# Design review: a minibinder against the FluMu N-terminal domain protein

The target is the Mu-like prophage FluMu N-terminal domain-containing protein from Rhodobacterales.

Target sequence: MKIAYEKHPVSKERKVELRGQGFKIIDARFDPDRKDGVAEQEPQSREEIAKLPKPAVVKWLKARGVEKPEGSVAELRDQLAELMFPNA

Starting binder, 65 residues: SENEPVTEDDRELLRPTRVFVREFLDAGLTPADVREDIREGVEDPDDLRDVLRVVRAVVREIRNQ

The two are predicted to dock like this:
């Protein structure tokens, strides 16, 4: 079986193409190789923070001195954005 | 359904899912957080069902260690 890692949402045309080739479509967040450089890269904008998965947001909050980041991913993203980009 | 055993076709999902779940647990998050993230990011209901089935098996595996 073949796996295609794709950012969601996946277009209808792209789904038809991939499924026609025998691929199972899995969200790119599951790609173990995708994180080899991205997990180490600090977000550079509020827009990048808005896309971070919860484990990454928690990691950066801890790096900024927050001992126990708790709450929804949306709340944590807002918290990190205020710490890193308070005027944006 | 997501409660069914992992199928032979799902075996290729085991390694990436173990990595994914471990990232959440290492961050102090829970299996519920994993499932919430997956439901947000996976649109296709067939793909969602397959991933959640594998997540359930991985969580069970970790708890039995």
């Amino acid at each position: 079986m073949k796996i295609a890692y794709e950012k969601h949402p996946v277009s209808k045309e792209r789904k038809v193409e991939l499924r026609g080739q025998g691929f199972k479509i899995i969200d790119a967040r599951f790609d173990p190789d995708r994180k080899d450089g991205v997990a180490e890269q600090e977000p550079q904008s509020r827009e990048e923070i808005a896309k971070l998965p919860k484990p990454a947001v928690v990691k950066w909050l801890k790096a900024r001195g927050v001992e126990k980041p708790e709450g929804s991913v949306a709340e944590l993203r807002d918290q990190l954005a205020e710490l890193m980009f308070p005027n944006a | 359904s997501e409660n069914e055993p992992v199928t032979e076709d799902d075996r290729e999902l085991l390694r990436p899912t173990r990595v994914f779940v471990r990232e959440f647990l290492d961050a102090g998050l829970t299996p519920a957080d994993v499932r919430e993230d997956i439901r947000e990011g996976v649109e296709d209901p067939d793909d969602l069902r397959d991933v959640l089935r594998v997540v359930r098996a991985v969580v069970r595996e970790i708890r039995n260690q």

The structures here are computed models, and every statement about binding is also a calculation, drawn from how a structure prediction model scored the interface; nothing has been measured.

## Helix 1, helix 3 and the loop after helix 1

Round one takes the starting design as the parent sequence and makes one edit, D to Y at position 9, near the start of the binder's helix 1. The variant is predicted to bind about as tightly as the parent, which stays in place. In the parent, D9 lies against the target's M1. The new Y9 leans on the target's K24 instead, while the neighbouring binder residue E8 takes over the contact with M1. The binder's D10 loses its salt bridge with K24. A plausible reading is that the tyrosine's contact with K24 roughly makes up for the lost charge pair.

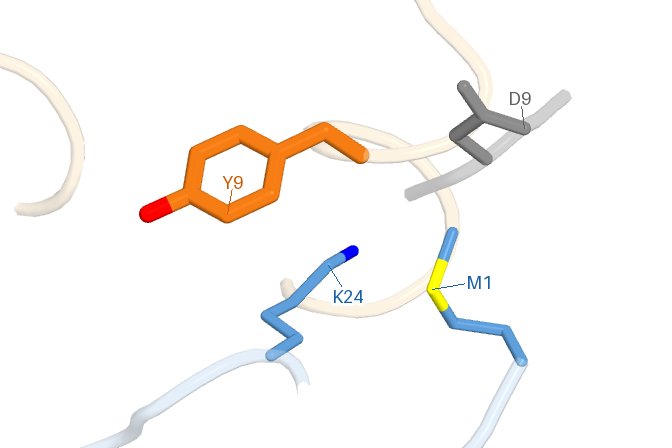
Close-up of D to Y at position 9, with the old side chain in gray, the new one in orange and the target's M1 and K24 in blue. In every panel, a dashed line is a polar contact in that particular model; the text counts only contacts that most of the models share.

Round two makes the edit F to P at position 20, in the middle of helix 1. The variant is predicted to bind more weakly, so the parent sequence is unchanged. F20 is an aromatic side chain resting against the target's R29 and F30. The model cannot place P20 with any certainty, so its contacts can't be described. Proline is smaller than phenylalanine, has no aromatic ring and tends to disrupt helices, any of which could contribute to the loss.

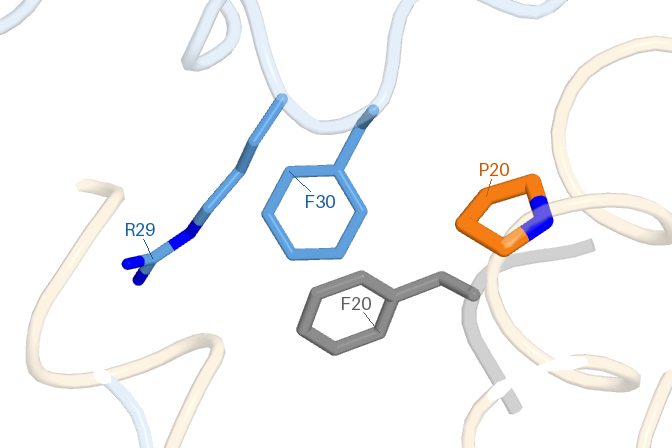
Close-up of F to P at position 20, with the target's R29 and F30.

Round three turns to helix 3, with the edit V to M at position 51. The variant is predicted to bind about equally well, and the parent sequence stays. V51 touches the target's F30. The longer M51 keeps that contact and adds the target's I26, and the binder's P16 gains a contact with P32. Against this, the binder's E43 lets go of the target's P9, and D44 loses its salt bridge with K15. The extra greasy contact and the lost charge pair may simply cancel out.

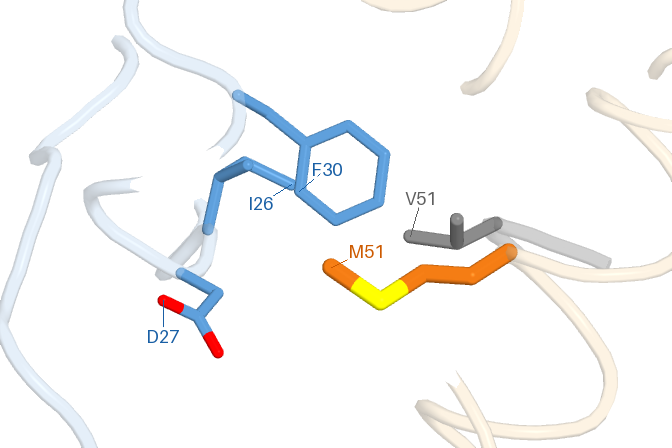
Close-up of V to M at position 51, with the target's I26, D27 and F30.

Round four makes the edit L to W at position 29, in the loop between helices 1 and 2. The variant is predicted to bind more weakly, and the parent sequence is kept. L29 sits against the target's K54 and P55. The model gives W29 no dependable position, so there is no new set of contacts to compare. Tryptophan is much bulkier than leucine, and the likeliest inference is that the space here does not suit it.

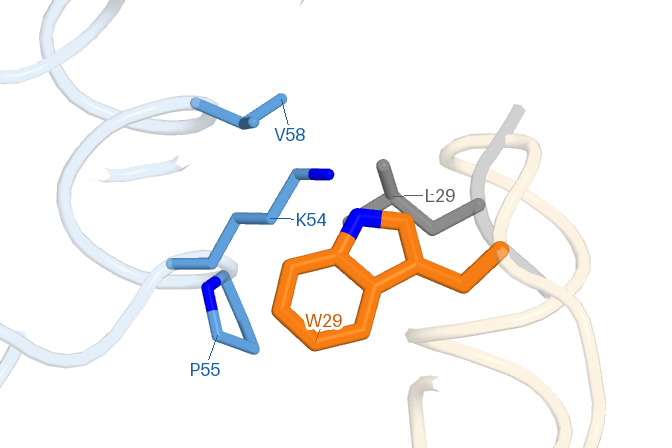
Close-up of L to W at position 29, with the target's K54, P55 and V58.

## Around the target's P55, F30 and D27

Round five makes the edit F to H at position 24, toward the end of helix 1. The variant is predicted to bind more tightly, and it becomes the new parent sequence. The local contact hardly explains this, since F24 and H24 both rest on the target's P55. The changes lie elsewhere along helix 1: the binder's R15 forms a salt bridge with D33, P16 reaches P32, and L13 swaps K24 and I26 for I3. The salt bridge from the binder's D10 to K24 is lost. Histidine is smaller and more polar than phenylalanine, which may suit this spot, but the contacts do not prove it.

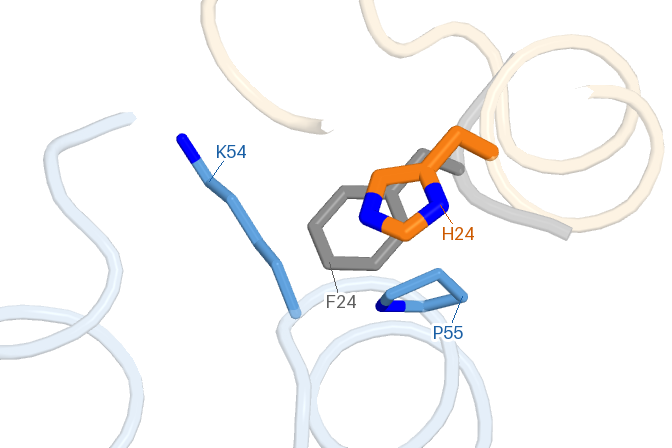
Close-up of F to H at position 24, with the target's K54 and P55.

Round six carries H24 forward and makes two edits, F to Y at position 20 in helix 1 and D to R at position 37 in helix 2. The pair is predicted to bind much more weakly, so the parent sequence with H24 stands. In that parent, F20 rests on the target's F30 and P53, while D37 lies against P53 and K54 and its side chain hydrogen-bonds to the backbone of K54. Neither new side chain can be placed reliably. R37 would put a positive charge where the target already has the positive K54, a likely source of trouble, though the two edits cannot be separated.

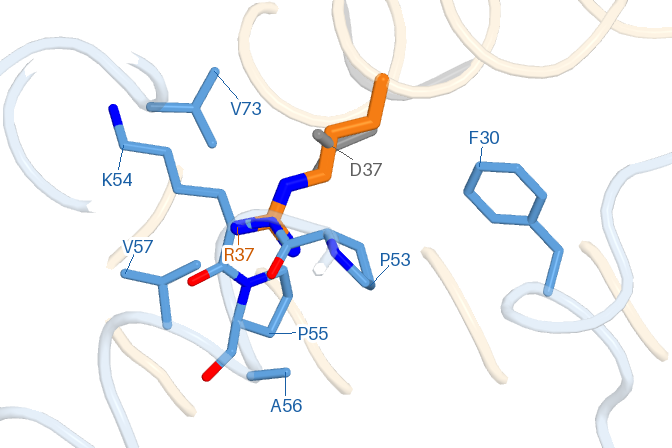
Close-up of D to R at position 37, laid onto the earlier design's pose, with the target's F30, K54 and neighbouring residues.

Round seven makes two edits in helix 2, I to L at position 38 and G to M at position 41. The pair is predicted to bind much more tightly, and both edits join H24 in the parent sequence. I38 has no lasting contact with the target, whereas L38 settles on F30. G41 offers only a backbone hydrogen bond to the backbone of the target's D27; M41 keeps that bond and adds side-chain contact with D27 and R29. Nearby, the binder's E36 gains a salt bridge with K54 and a hydrogen bond to the backbone of V73, while D9 leaves M1. More nonpolar surface on the target probably helps, but the credit belongs to the pair.

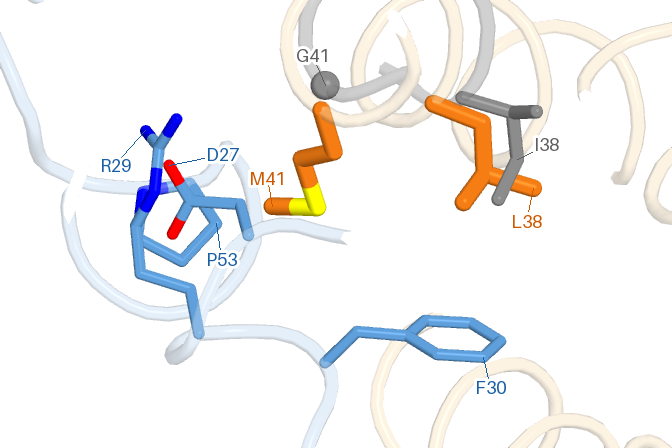
Close-up of I to L at position 38 and G to M at position 41, with the target's D27, R29, F30 and P53.

## The charged rim and the L13 contact

Round eight makes the edits L to F at position 13, in helix 1, and E to Q at position 40, in helix 2. Together they are predicted to bind much more weakly, and the parent sequence is unchanged. F13 actually touches more of the target than L13 does, adding M1 and I26 to I3 and K24. Q40, by contrast, loses the salt bridges that E40 makes with the target's R29 and R77. The binder's E36 also loses its contacts with V73. Glutamine is close to glutamate in size but carries no charge, so the missing charge is a reasonable suspect, though not an isolated one.

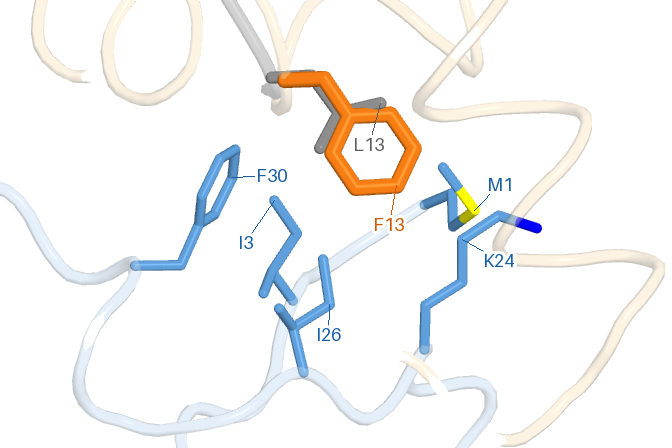
Close-up of L to F at position 13, with the target's M1, I3, K24, I26 and F30.

Round nine shortens an acidic side chain with the edit E to D at position 23, in helix 1. The variant is predicted to bind about as tightly as the parent sequence, which remains the reference. Both E23 and D23 only graze the target's P55, and no other contact changes. With so little at stake here, a small change in length would be expected to matter little.

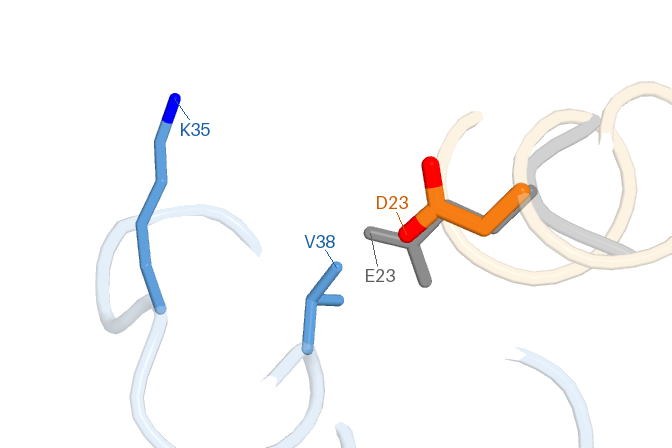
Close-up of E to D at position 23, with the target's K35 and V38.

Round ten makes the edits R to M at position 15, in helix 1, and D to Y at position 47, in helix 3. The two together are predicted to bind much more weakly, and the parent sequence holds. R15 lies on the target's P32 and pairs with D33; M15 keeps only a faint touch on P32. D47 forms salt bridges with the target's R19 and K24, while Y47 makes just light contact with I25, I26, D27 and F30. Both edits replace a charged side chain with an uncharged one facing opposite charge, which probably hurts, but their shares are unknown.

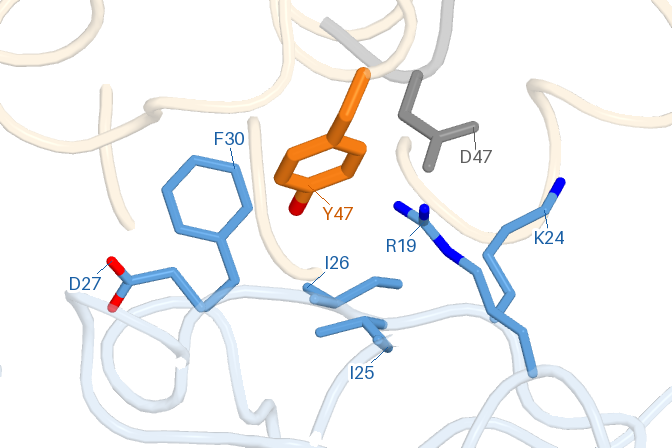
Close-up of D to Y at position 47, with the target's R19, K24, I25, I26, D27 and F30.

## Back to the K54 and P55 patch, and the arginines beside it

Round eleven returns to helix 1 with the edit H to Y at position 24. The variant is predicted to bind more weakly, and H24 stays in the parent sequence. Y24 still rests on the target's P55, just as H24 does. What changes is nearby: the binder's L29 loses V58, and E36 loses both its salt bridge with K54 and its hydrogen bond to the backbone of V73. Tyrosine's greater size may disturb these neighbours, though the direct contact alone shows no reason for the drop.

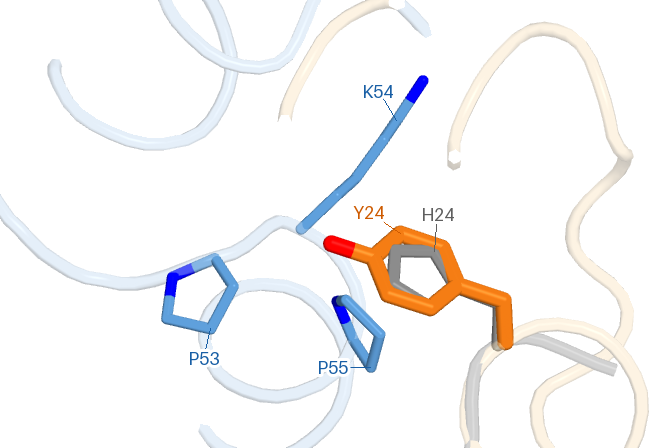
Close-up of H to Y at position 24, with the target's P53, K54 and P55.

Round twelve makes the edit L to E at position 29, in the loop after helix 1. The variant is predicted to bind much more weakly, and the parent sequence is kept. L29 covers the target's K54, P55 and V58, but E29 has only slight contact with K54 and P55. The binder's D33 and E36 also lose contacts with K54. A negative charge near a lysine might sound attractive, yet no salt bridge forms from E29, and the lost nonpolar contact is the likelier explanation.

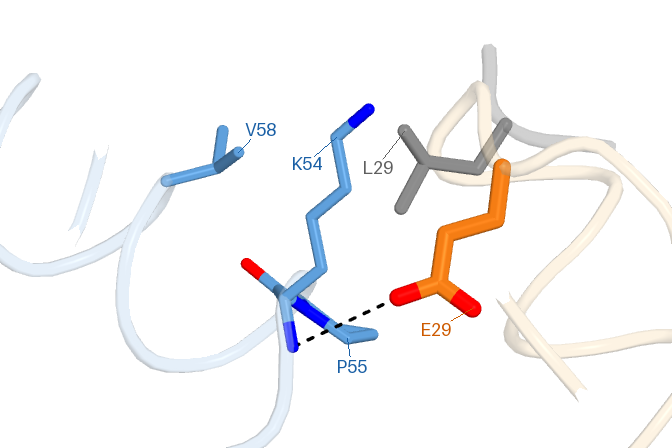
Close-up of L to E at position 29, with the target's K54, P55 and V58.

Round thirteen makes the edit E to A at position 40, in helix 2. This single edit is predicted to bind much more weakly, and E40 remains in the parent sequence. E40 bridges two positive target residues, R29 and R77; A40 has no lasting contact at all. The binder's E36 also loses K54 and the V73 backbone, although M41 gains F30. The loss of negative charge between two arginines fits the result, and it fits the earlier E to Q pairing as well.

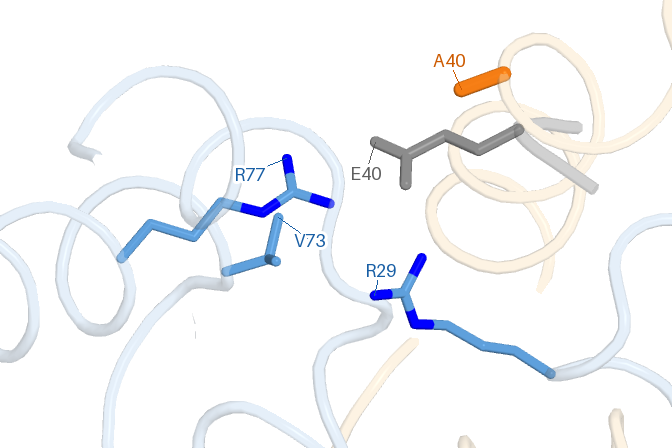
Close-up of E to A at position 40, with the target's R29, V73 and R77.

## The K24 edge and the binder's acidic residues

Round fourteen makes the edits L to A at position 13, in helix 1, and D to E at position 47, in helix 3. The pair is predicted to bind much more weakly, so the parent sequence does not change. A13 is left with a marginal contact with the target's I3, having lost K24. E47 keeps the negative charge but not the salt bridges with R19 and K24, and only brushes I25. The smaller alanine and the longer acid could each contribute, and this round cannot say which matters more.

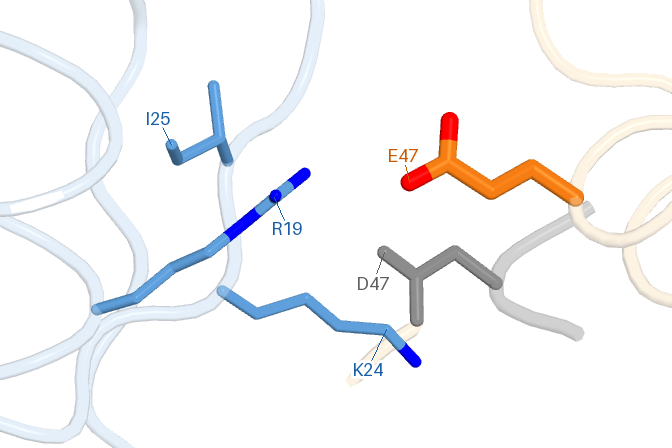
Close-up of D to E at position 47, with the target's R19, K24 and I25.

Round fifteen makes the edit D to S at position 9, near the start of helix 1. The variant is predicted to bind about equally well, and the parent sequence keeps D9. Both side chains make only passing contact with the target's M1. Losing the charge appears to cost little here, perhaps because D9 has no charged partner on the target.

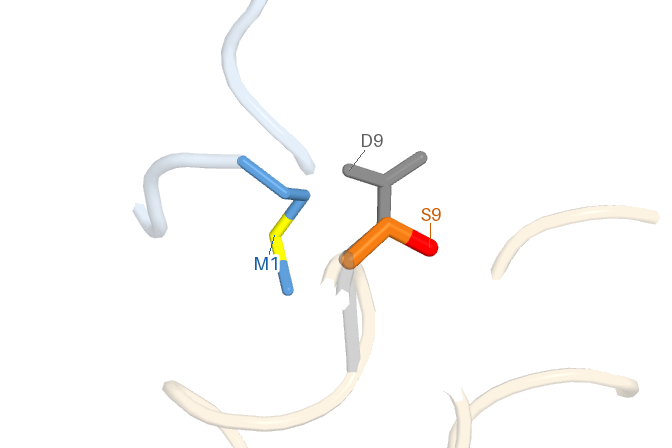
Close-up of D to S at position 9, with the target's M1.

Round sixteen makes the edits L to A at position 13 and E to A at position 36, in helix 2. Together they are predicted to bind much more weakly, and the parent sequence stands. A13 shifts to the target's M1, giving up I3 and K24. E36 has a salt bridge with K54, a hydrogen bond to the backbone of V73 and contact with V73 itself; A36 has none of these. Loss of size at one position and of charge at the other may both contribute.

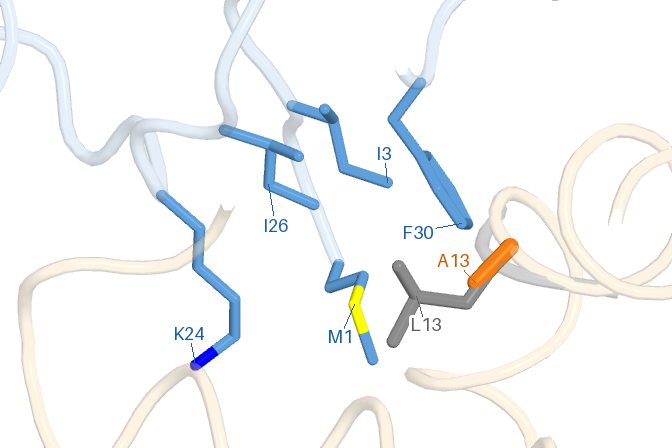
Close-up of L to A at position 13, with the target's M1, I3, K24, I26 and F30.

Round seventeen makes the edits H to F at position 24 and V to A at position 55, in helix 3. The pair is predicted to bind more weakly, and the parent sequence is retained. F24 rests on the target's P55 as H24 does, and position 55 has no lasting target contact before or after. The only other change is that the binder's D37 no longer lies against K54. The contacts offer little explanation, though the result agrees with the earlier preference for histidine over phenylalanine.

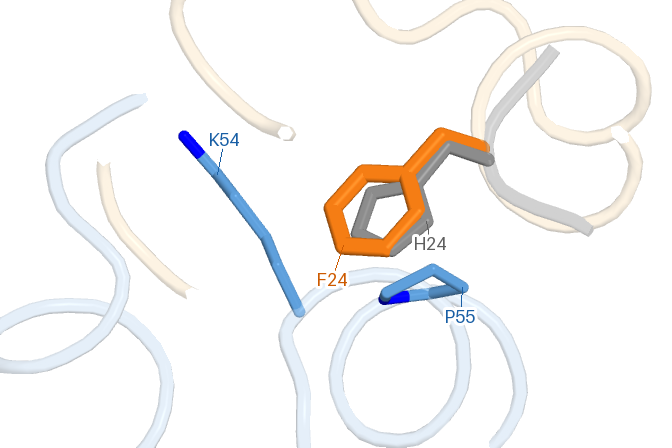
Close-up of H to F at position 24, with the target's K54 and P55.

Round eighteen makes two edits in helix 2, D to E at position 37 and M to L at position 41. The pair is predicted to bind much more weakly, and the parent sequence remains. L41 keeps every contact M41 has with the target's D27 and R29. E37 still hydrogen-bonds to the backbone of K54 but no longer lies against P53 and K54, and the binder's E36 loses its contacts with K54 and V73. The longer acid may fit less well, but the pair leaves that unsettled.

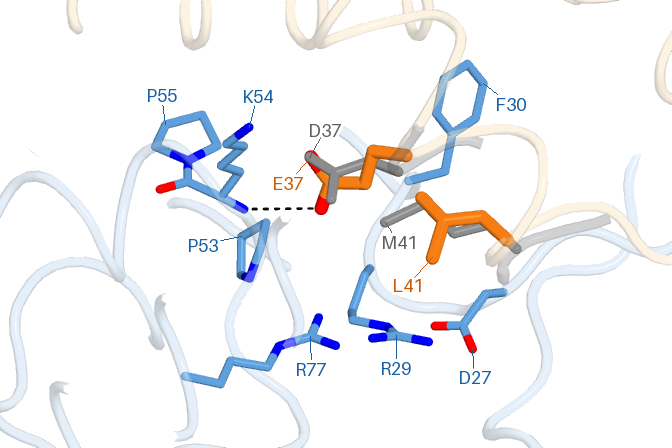
Close-up of D to E at position 37 and M to L at position 41, with the target's D27, R29, P53, K54 and neighbouring residues.

## The resulting design

The best design overall is the parent sequence set in round seven: the starting binder with H24, L38 and M41. It is predicted to bind much more tightly than the start, and the model is confident of its interface.

Final binder: SENEPVTEDDRELLRPTRVFVREHLDAGLTPADVREDLREMVEDPDDLRDVLRVVRAVVREIRNQ

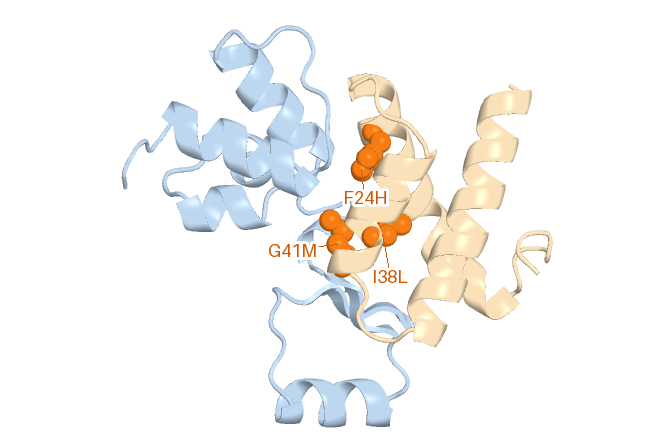
The whole final complex, with the target in pale blue, the binder in pale orange and the side chains that differ from the start as orange spheres.

## What this target wants from a binder

The predictions favor a nonpolar centre ringed by well-placed charges. At the centre, the target's F30 calls for an aromatic side chain at position 20, where proline does worse; tyrosine was tried only alongside R37. L38 and M41 add nonpolar contact around F30, D27 and R29, but their gain was seen only as a pair. Leucine suits position 29, over K54, P55 and V58: both bulky tryptophan and charged glutamate are predicted to weaken binding there. Position 24 favors histidine over tyrosine and probably over phenylalanine, for reasons the contacts leave open.

Around the rim, the target's positive residues want acids. E40, facing R29 and R77, has the clearest support, since alanine alone is costly there. E36 near K54, D37 near K54 and D47 near R19 and K24 look valuable too, as does R15 opposite the negative D33, but each was changed only with another edit. The same doubt covers L13, which lies against I3 and K24.

The edits to avoid are those that strip charge from position 40, put charge or excess bulk at position 29, or place proline at position 20. Placing a positive charge beside K54 also looks unwise. Positions 9 and 23 tolerate the changes tried, as did position 51 in the starting design, so they offer more freedom than the contacts at the centre.